The surface this nanobody covers runs across the target's N-terminal strand, a neighbouring hairpin and the adjoining helices, mixing hydrophobic side chains with charged ones. The target is a type II toxin-antitoxin system toxin of the RelE/ParE family, from unclassified Candidatus Altiarchaeales, and the sequence may be one domain of it.

Target sequence: MFTIIPGPGAKKFLKNLNKKIRERILNKIRGLSENPRPIGSIKVVGEKDTYRIRIGDYRVLYEIYYDREIILVAKIDRRDRIYG

Starting nanobody: QVQLQESGGGLVQAGGSLRLSCAASGNIFKDSTLGWYRQAPGKERELVASIMDFGFTAYADSVKGRFTISRDNAKNTVYLQMNSLKPEDTAVYYCAAVRYSSSGRRRSPPGFTEYWGQGTQVTVSS

A model of the two together, with the target as the first chain:
């Protein structure tokens, strides 16, 4: 079971979310503790043990440290229609 | 100086409850993910429950629905409420804090600093 650590940007993003949306995102992230590479997780090309998952309109970038049994949640963002 | 100190362990009958406490120094408690780990005889240490500084929790499947982790930021204390205890829960329980240290560069590995308590014995008799 992996210990989940939020990076500073991910922590700030989560703290600024509506409580219901935050809990939905956190519930999916919680699953990474038991299964760090769930179905739908996509490996980021060119980055060591770095993956992303989609949760509704949001994307979570995370890094797996197998030797420490740590998952760093590096970034969370919202898919913005303006950002093309 | 003691940075993490556990209390609340002991002997309890199966089906019983215990509450573990872990007092942390404020500089360790802040910005850390806190967790309870356990190590049973002949087994590797395993994460039982974790809680982030903003309240996010995660649990091992073996304890879900029976154990609750919580934190009191005013007292720099993390708790593990253990209900419906089973003999399989017998272990030394450790409080730990893991904090992220930025590297300043994305490709550099992040620094993780780990602080560990001394452990407290929990024994569940049948």
């Amino acid at each position: 079971m992996f210990t989940i650590i939020p990076g500073p940007g991910a922590k700030k993003f989560l703290k600024n979310l509506n409580k219901k949306i935050r809990e939905r995102i956190l519930n999916k992230i919680r699953g990474l503790s038991e299964n760090p590479r769930p179905i739908g997780s996509i490996k980021v090309v060119g980055e060591k043990d770095t993956y992303r998952i989609r949760i509704g309109d949001y994307r979570v970038l995370y890094e797996i440290y197998y030797d420490r049994e740590i998952i760093l949640v590096a970034k969370i963002d919202r898919r913005d229609r303006i950002y093309g | 100086q003691v940075q993490l100190q556990e209390s609340g362990g002991g002997l309890v009958q199966a089906g019983g409850s215990l509450r573990l406490s872990c007092a942390a120094s404020g500089n360790i408690f802040k910005d850390s993910t806190l967790g309870w780990y356990r190590q049973a005889p002949g087994k590797e240490r395993e994460l039982v429950a974790s809680i982030m500084d903003f309240g996010f929790t995660a649990y091992a499947d073996s304890v879900k629905g029976r154990f609750t982790i919580s934190r009191d930021n005013a007292k720099n204390t993390v708790y593990l409420q253990m209900n419906s205890l089973k003999p399989e829960d017998t272990a030394v329980y450790y409080c730990a804090a893991v904090r992220y240290s930025s590297s300043g560069r994305r490709r550099s590995p992040p620094g993780f600093t780990e602080y560990w308590g001394q452990g407290t014995q929990v024994t569940v008799s049948s």

All structures and outcomes here come from a computer model, and none has been measured in an assay. Residues are numbered sequentially along each chain, without an antibody numbering scheme. Each variant is built on and compared with the current lead, initially the starting nanobody, and substitutions are always in the binder.

What happens with T33H/E114L, in CDR1 and CDR3?

Prediction: Computed binding goes down. T33 hydrogen-bonds to the backbone of target I4 and packs against I5, whereas the bulkier histidine rests on target P6. L114 cannot keep glutamate's salt bridge with target R68. The binder also shifts its pose, and either substitution could be responsible.

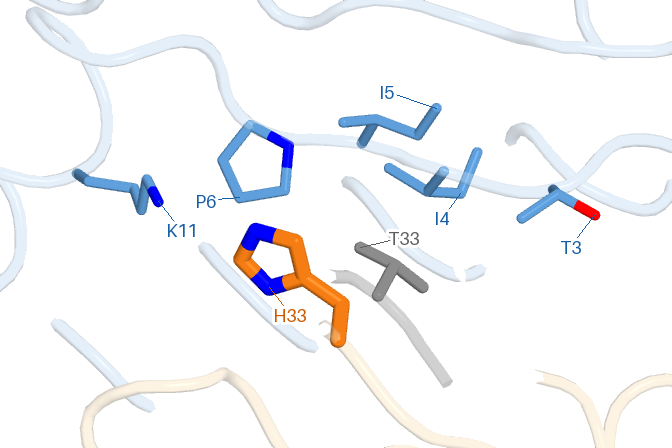
T33H near target T3, I4, I5, P6 and K11, with the old side chain gray, the new one orange and target residues blue. In every panel, a dashed line is a polar contact in that particular model; the text counts only contacts that most of the models share.

How does D31R/R107K, also in CDR1 and CDR3, compare?

Prediction: The model finds binding about the same. Reversing the charge at position 31 removes a salt bridge with target K11, which suggests that this bridge is dispensable. Neither arginine nor lysine at 107 has a stable partner on the target.

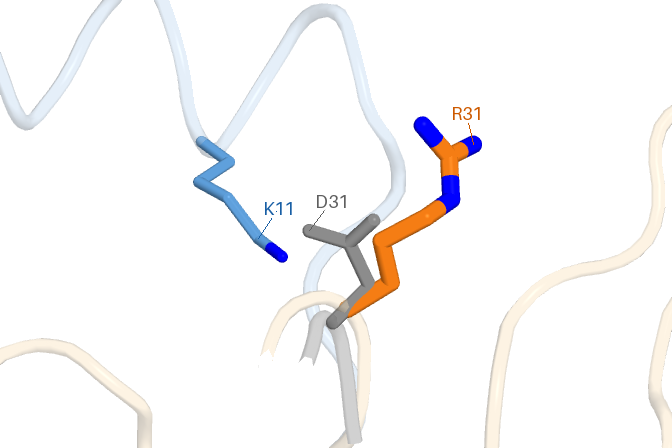
D31R beside target K11.

What is the effect of T33D/R106E?

Prediction: A large predicted loss, with no reliable placement of the binder. Aspartate would put a charge where threonine meets the backbone of target I4 and the hydrophobic I5, a plausible cost. R106, in CDR3, only grazes target E47, though a glutamate there could be repelled.

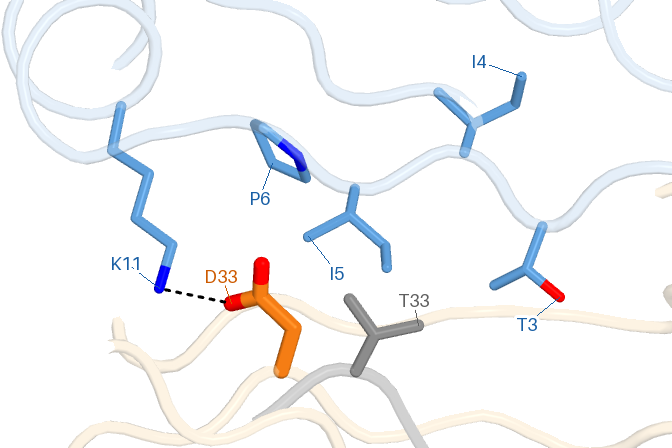
T33D with target T3, I4, I5, P6 and K11.

What about leucine at the same positions, T33L/R106L?

Prediction: This variant is predicted to bind worse. L33 lies against target T3 and I5 but lacks threonine's hydrogen bond, while L106 finds target L61. Binder Y37, L47 and M52 lose contacts with target T3 and I4, so the larger residue at 33 may disturb its neighbours' fit along the strand.

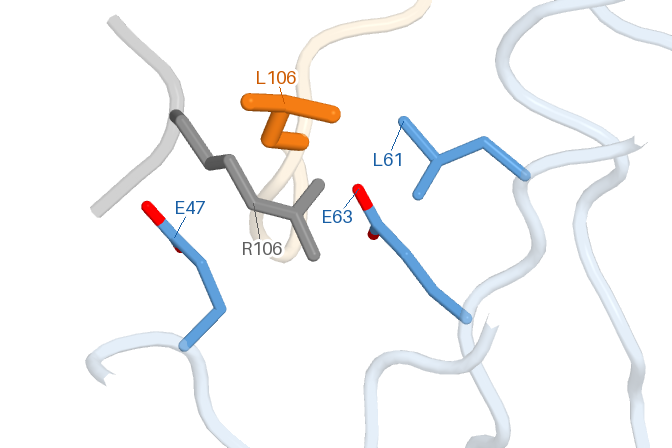
R106L with target E47, L61 and E63, the old binder overlaid on the new pose.

How does D31G/T33I, within CDR1, fare?

Prediction: It is less likely to bind, by the model. Glycine gives up the salt bridge and only brushes target K11. Isoleucine keeps threonine's branched shape and contacts target I5 and P6, but has no hydroxyl to offer I4. Since D31R/R107K is tolerated, position 33 is the likelier cause, although glycine could also loosen the loop.

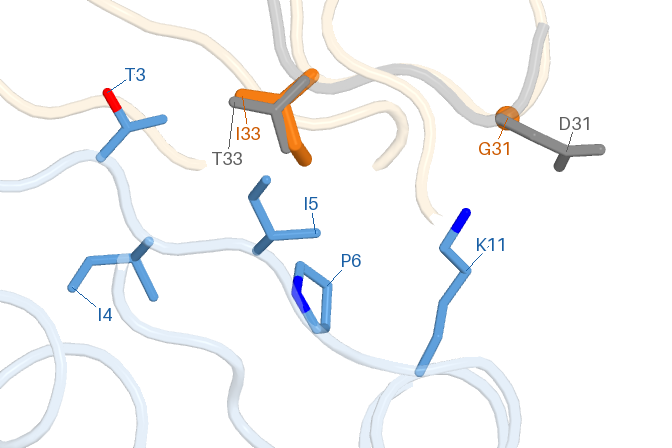
D31G/T33I near target T3, I4, I5, P6 and K11.

What does R106W do on its own?

Prediction: Computed binding holds about level. Arginine's glancing contact with target E47 goes, and tryptophan settles on nothing, so a large hydrophobic group apparently adds little here. The salt bridge from binder D31 to target K11 also disappears without evident cost.

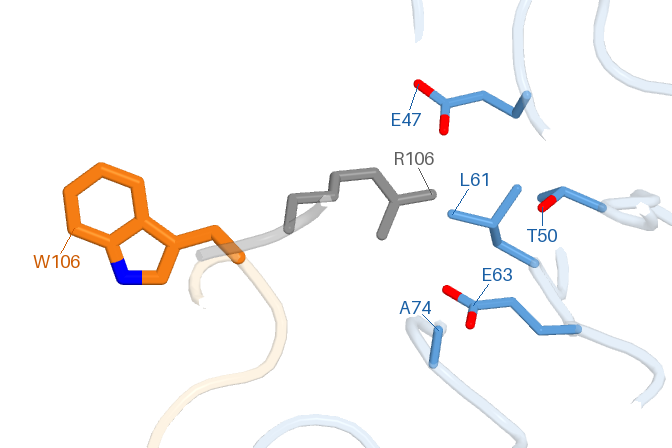
R106W with target E47, T50, L61, E63 and A74.

What follows from F54L/F112T, in CDR2 and CDR3?

Prediction: No appreciable change is predicted. F54 lies against target P6, K11, K15 and L26, while leucine contacts L14 and K15. F112 spreads over target I5, Y65, R68 and I70. Threonine keeps the I5 contact and the backbone hydrogen bond to R68, and adds a further hydrogen bond to R68. Neither ring seems essential, though opposing effects could cancel.

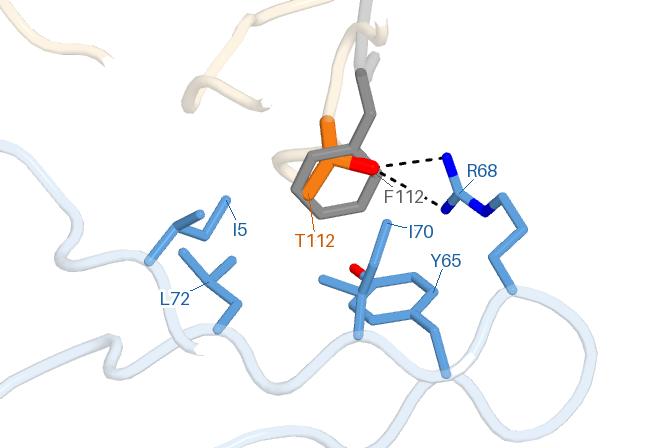
F112T among target I5, Y65, R68, I70 and L72.

And F112L alone?

Prediction: Leucine is predicted to boost binding, and this variant becomes the current lead. L112 keeps the contact with target Y65 and the backbone hydrogen bond to R68, while binder V98 and E114 now reach target I70. A smaller hydrophobic side chain may let CDR3 settle more closely. Binder D31 again loses its salt bridge.

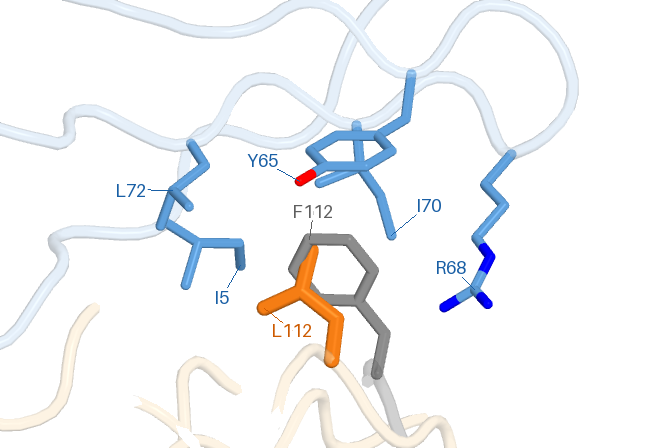
F112L among target I5, Y65, R68, I70 and L72.

How does the current lead respond to L112E?

Prediction: Computed binding falls sharply. Glutamate holds neither target Y65 nor R68, despite the latter's opposite charge. Binder V98 leaves target I70 and binder F54 leaves target P6, and a new salt bridge from binder R107 to target E63 does not compensate. This largely hydrophobic patch probably accommodates a carboxylate poorly.

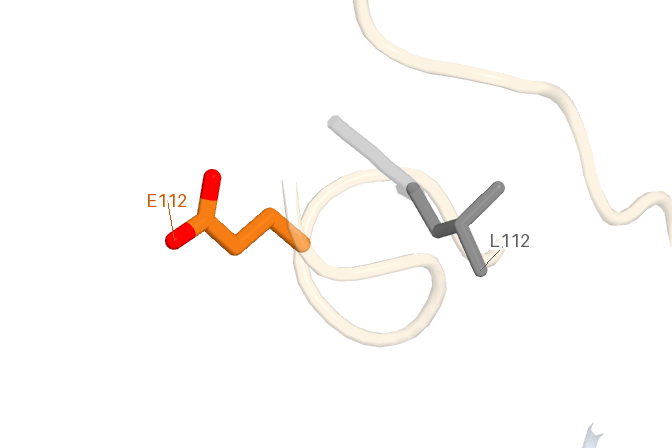
L112E, with the old binder overlaid on the new pose and no target residue near enough to draw.

What comes of F54R/Y100K, in CDR2 and CDR3?

Prediction: The variant is far less likely to bind, by the model, and has no trustworthy pose. In the current lead, F54 rests on target P6, K11 and L26, and Y100 skims target I5. Positive charges may suit these hydrophobic surroundings badly, especially near K11, but their separate effects are unknown.

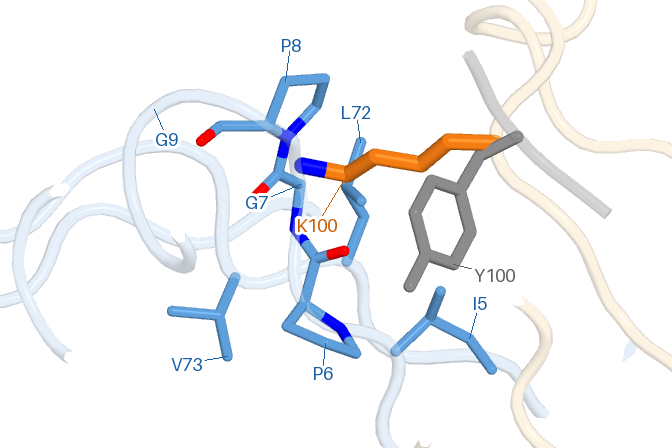
Y100K overlaid on the earlier design's pose, near target I5, P6, G7, P8, G9, L72 and V73.

What is the result of T33E/L112I?

Prediction: Binding is predicted to be much worse, and the model cannot place the binder with confidence. T33 now contacts only target I5, where glutamate would bring both bulk and charge. Isoleucine is a milder change, though its branching could upset leucine's fit against target Y65. The result echoes T33D/R106E without isolating position 33.

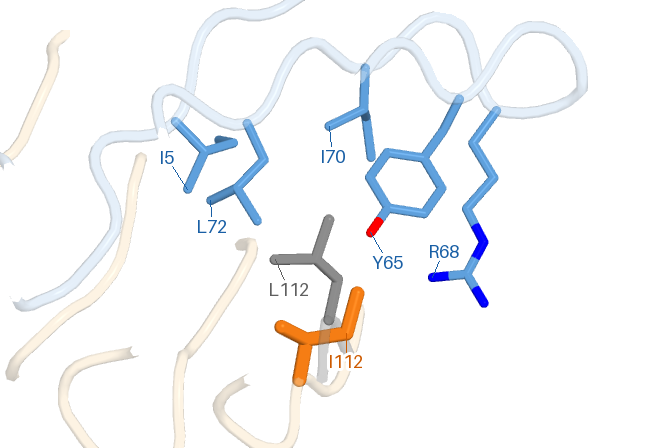
L112I overlaid on the earlier design's pose, with target I5, Y65, R68, I70 and L72.

Where does S50N/S102D, in CDR2 and CDR3, leave the design?

Prediction: With a steep predicted loss. Serine at 50 lightly touches target T3, and asparagine lightly touches T3 and I4. Aspartate at 102 loses serine's faint contact with target P8. Binder F54 moves from target P6 toward L14 and K15, and binder E114 leaves target I70. These modest changes do not readily explain so large a drop.

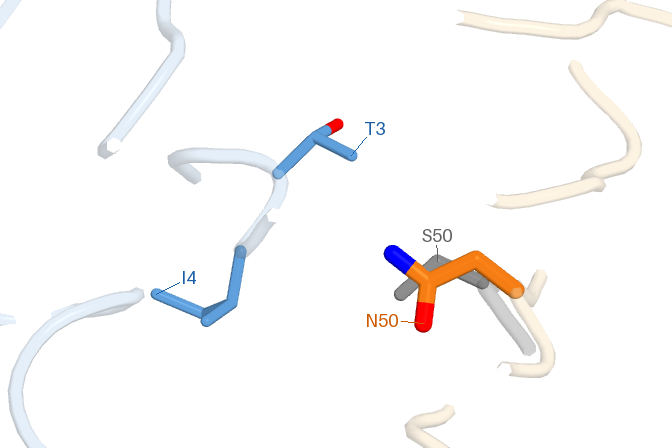
S50N beside target T3 and I4.

What about S102K by itself?

Prediction: Computed binding is essentially unchanged. Lysine gives up the faint contact with target P8 and finds no lasting replacement. It probably points into solvent, where its charge is easily tolerated.

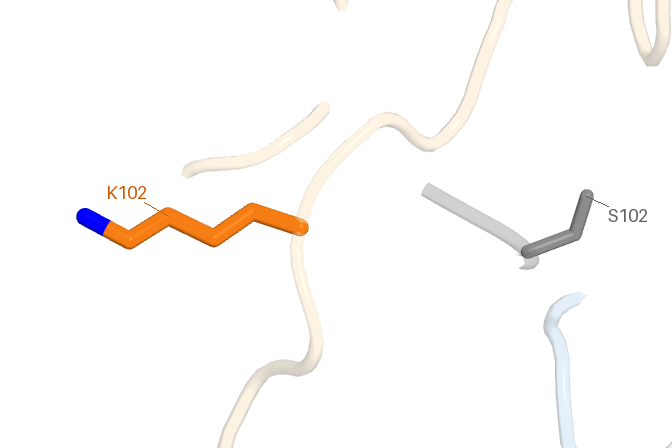
S102K, with the old binder overlaid on the new pose and no target residue close enough to show.

How does F56D/E114K, in CDR2 and CDR3, perform?

Prediction: The pair is predicted to diminish binding. F56 lies across target L26 and R30, while aspartate keeps L26 and forms a salt bridge with target R22. K114 stays on target I70 but trades the R68 salt bridge for hydrogen bonds to target T3 and the E69 backbone. The new polar contacts apparently do not make up for the lost ring, the lost R68 bridge, or both.

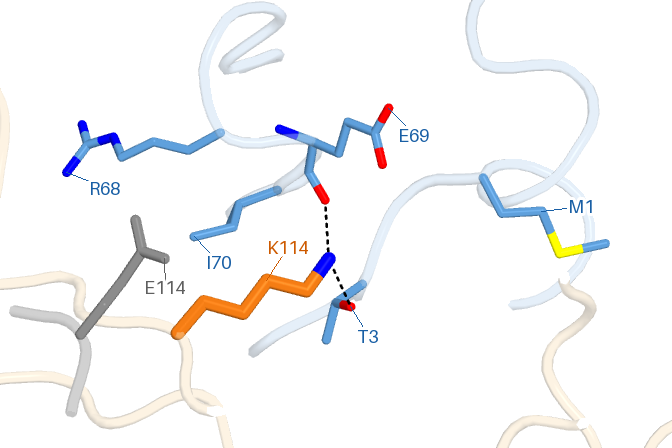
E114K with target M1, T3, R68, E69 and I70.

What does V98I/S102P, within CDR3, do?

Prediction: Computed binding goes up, and both substitutions join the current lead. Isoleucine keeps valine's contacts with target I5 and I70 and extends to T3. Proline packs against target P8, which serine only grazes, and may stiffen the loop. Better nonpolar contact could explain the gain, but neither substitution is tested alone.

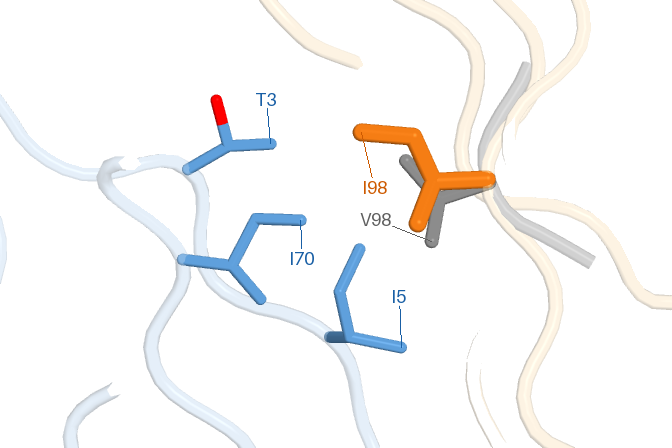
V98I against target T3, I5 and I70.

What is the effect of A58N/R99Y, in CDR2 and CDR3?

Prediction: A predicted gain, so this variant becomes the current lead. Asparagine retains alanine's contact with target R30 and adds a hydrogen bond to target S33. Tyrosine brushes target I5, where arginine has no stable partner. Binder D31 gains a backbone hydrogen bond to target K11, while binder Y100 leaves target P8. The S33 bond is a plausible contributor, but Y99 may matter too.

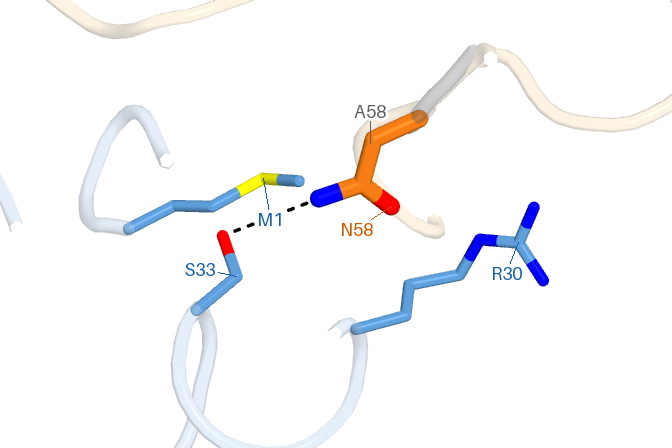
A58N near target M1, R30 and S33.

How does T33P/F56Y, in CDR1 and CDR2, turn out?

Prediction: It is predicted to bind far worse. Proline loses threonine's contact with target I5. Tyrosine stays on target L26 and hydrogen-bonds to its backbone and to N27, but leaves R30. Binder L47, M52 and F54 come away from target T3, I4 and P6, respectively. Proline may distort the binder's backbone, or tyrosine may draw CDR2 away from the strand.

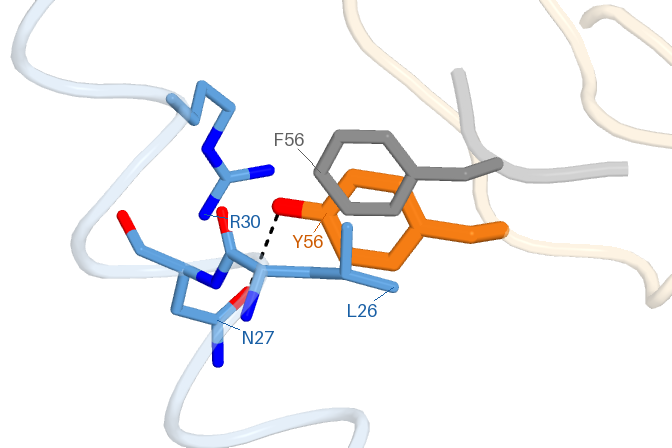
F56Y with target L26, N27 and R30.

The best design overall carries A58N/V98I/R99Y/S102P/F112L. It is predicted to bind far better than the starting nanobody, with a confidently modelled interface.

Final nanobody: QVQLQESGGGLVQAGGSLRLSCAASGNIFKDSTLGWYRQAPGKERELVASIMDFGFTNYADSVKGRFTISRDNAKNTVYLQMNSLKPEDTAVYYCAAIYYSPSGRRRSPPGLTEYWGQGTQVTVSS

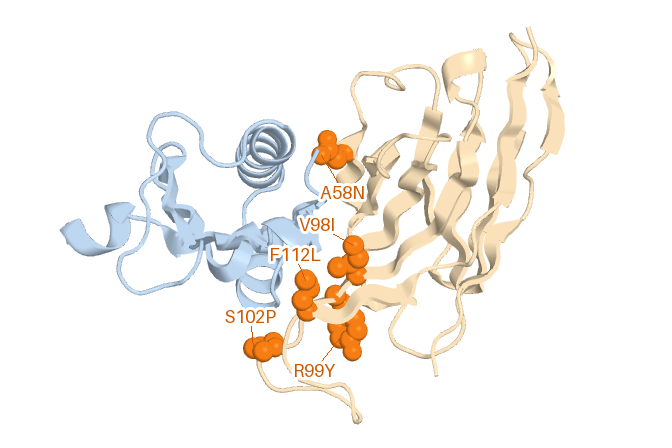
The whole final complex, with the target pale blue, the binder pale orange and side chains that differ from the start as orange spheres.

Against this target, the predictions favor a close, mostly nonpolar fit along the strand from T3 to P6, supplied by binder T33, L47, M52 and I98, with Y37 hydrogen-bonding to target T3. Small, uncharged threonine is the choice at 33, since every variant replacing it has lower computed binding, although each carries a second substitution. Over target Y65, R68 and I70, the best-supported choice is leucine at 112, accompanied by I98 and by E114 paired with R68.

On the helices, the favored design keeps hydrophobic F54 and F56 against target L26, D53 paired with target K11, a hydrogen-bonding asparagine at 58 for target S33, and proline at 102 against target P8. Binder positions 31, 106 and 107 appear to contribute little through their side chains. The predictions argue most directly against glutamate at 112 and, from paired substitutions, against acids at 33, positive charges at 54 and 100, and S50N/S102D. They also discourage new polar contacts that come at the expense of packing on the target's strands.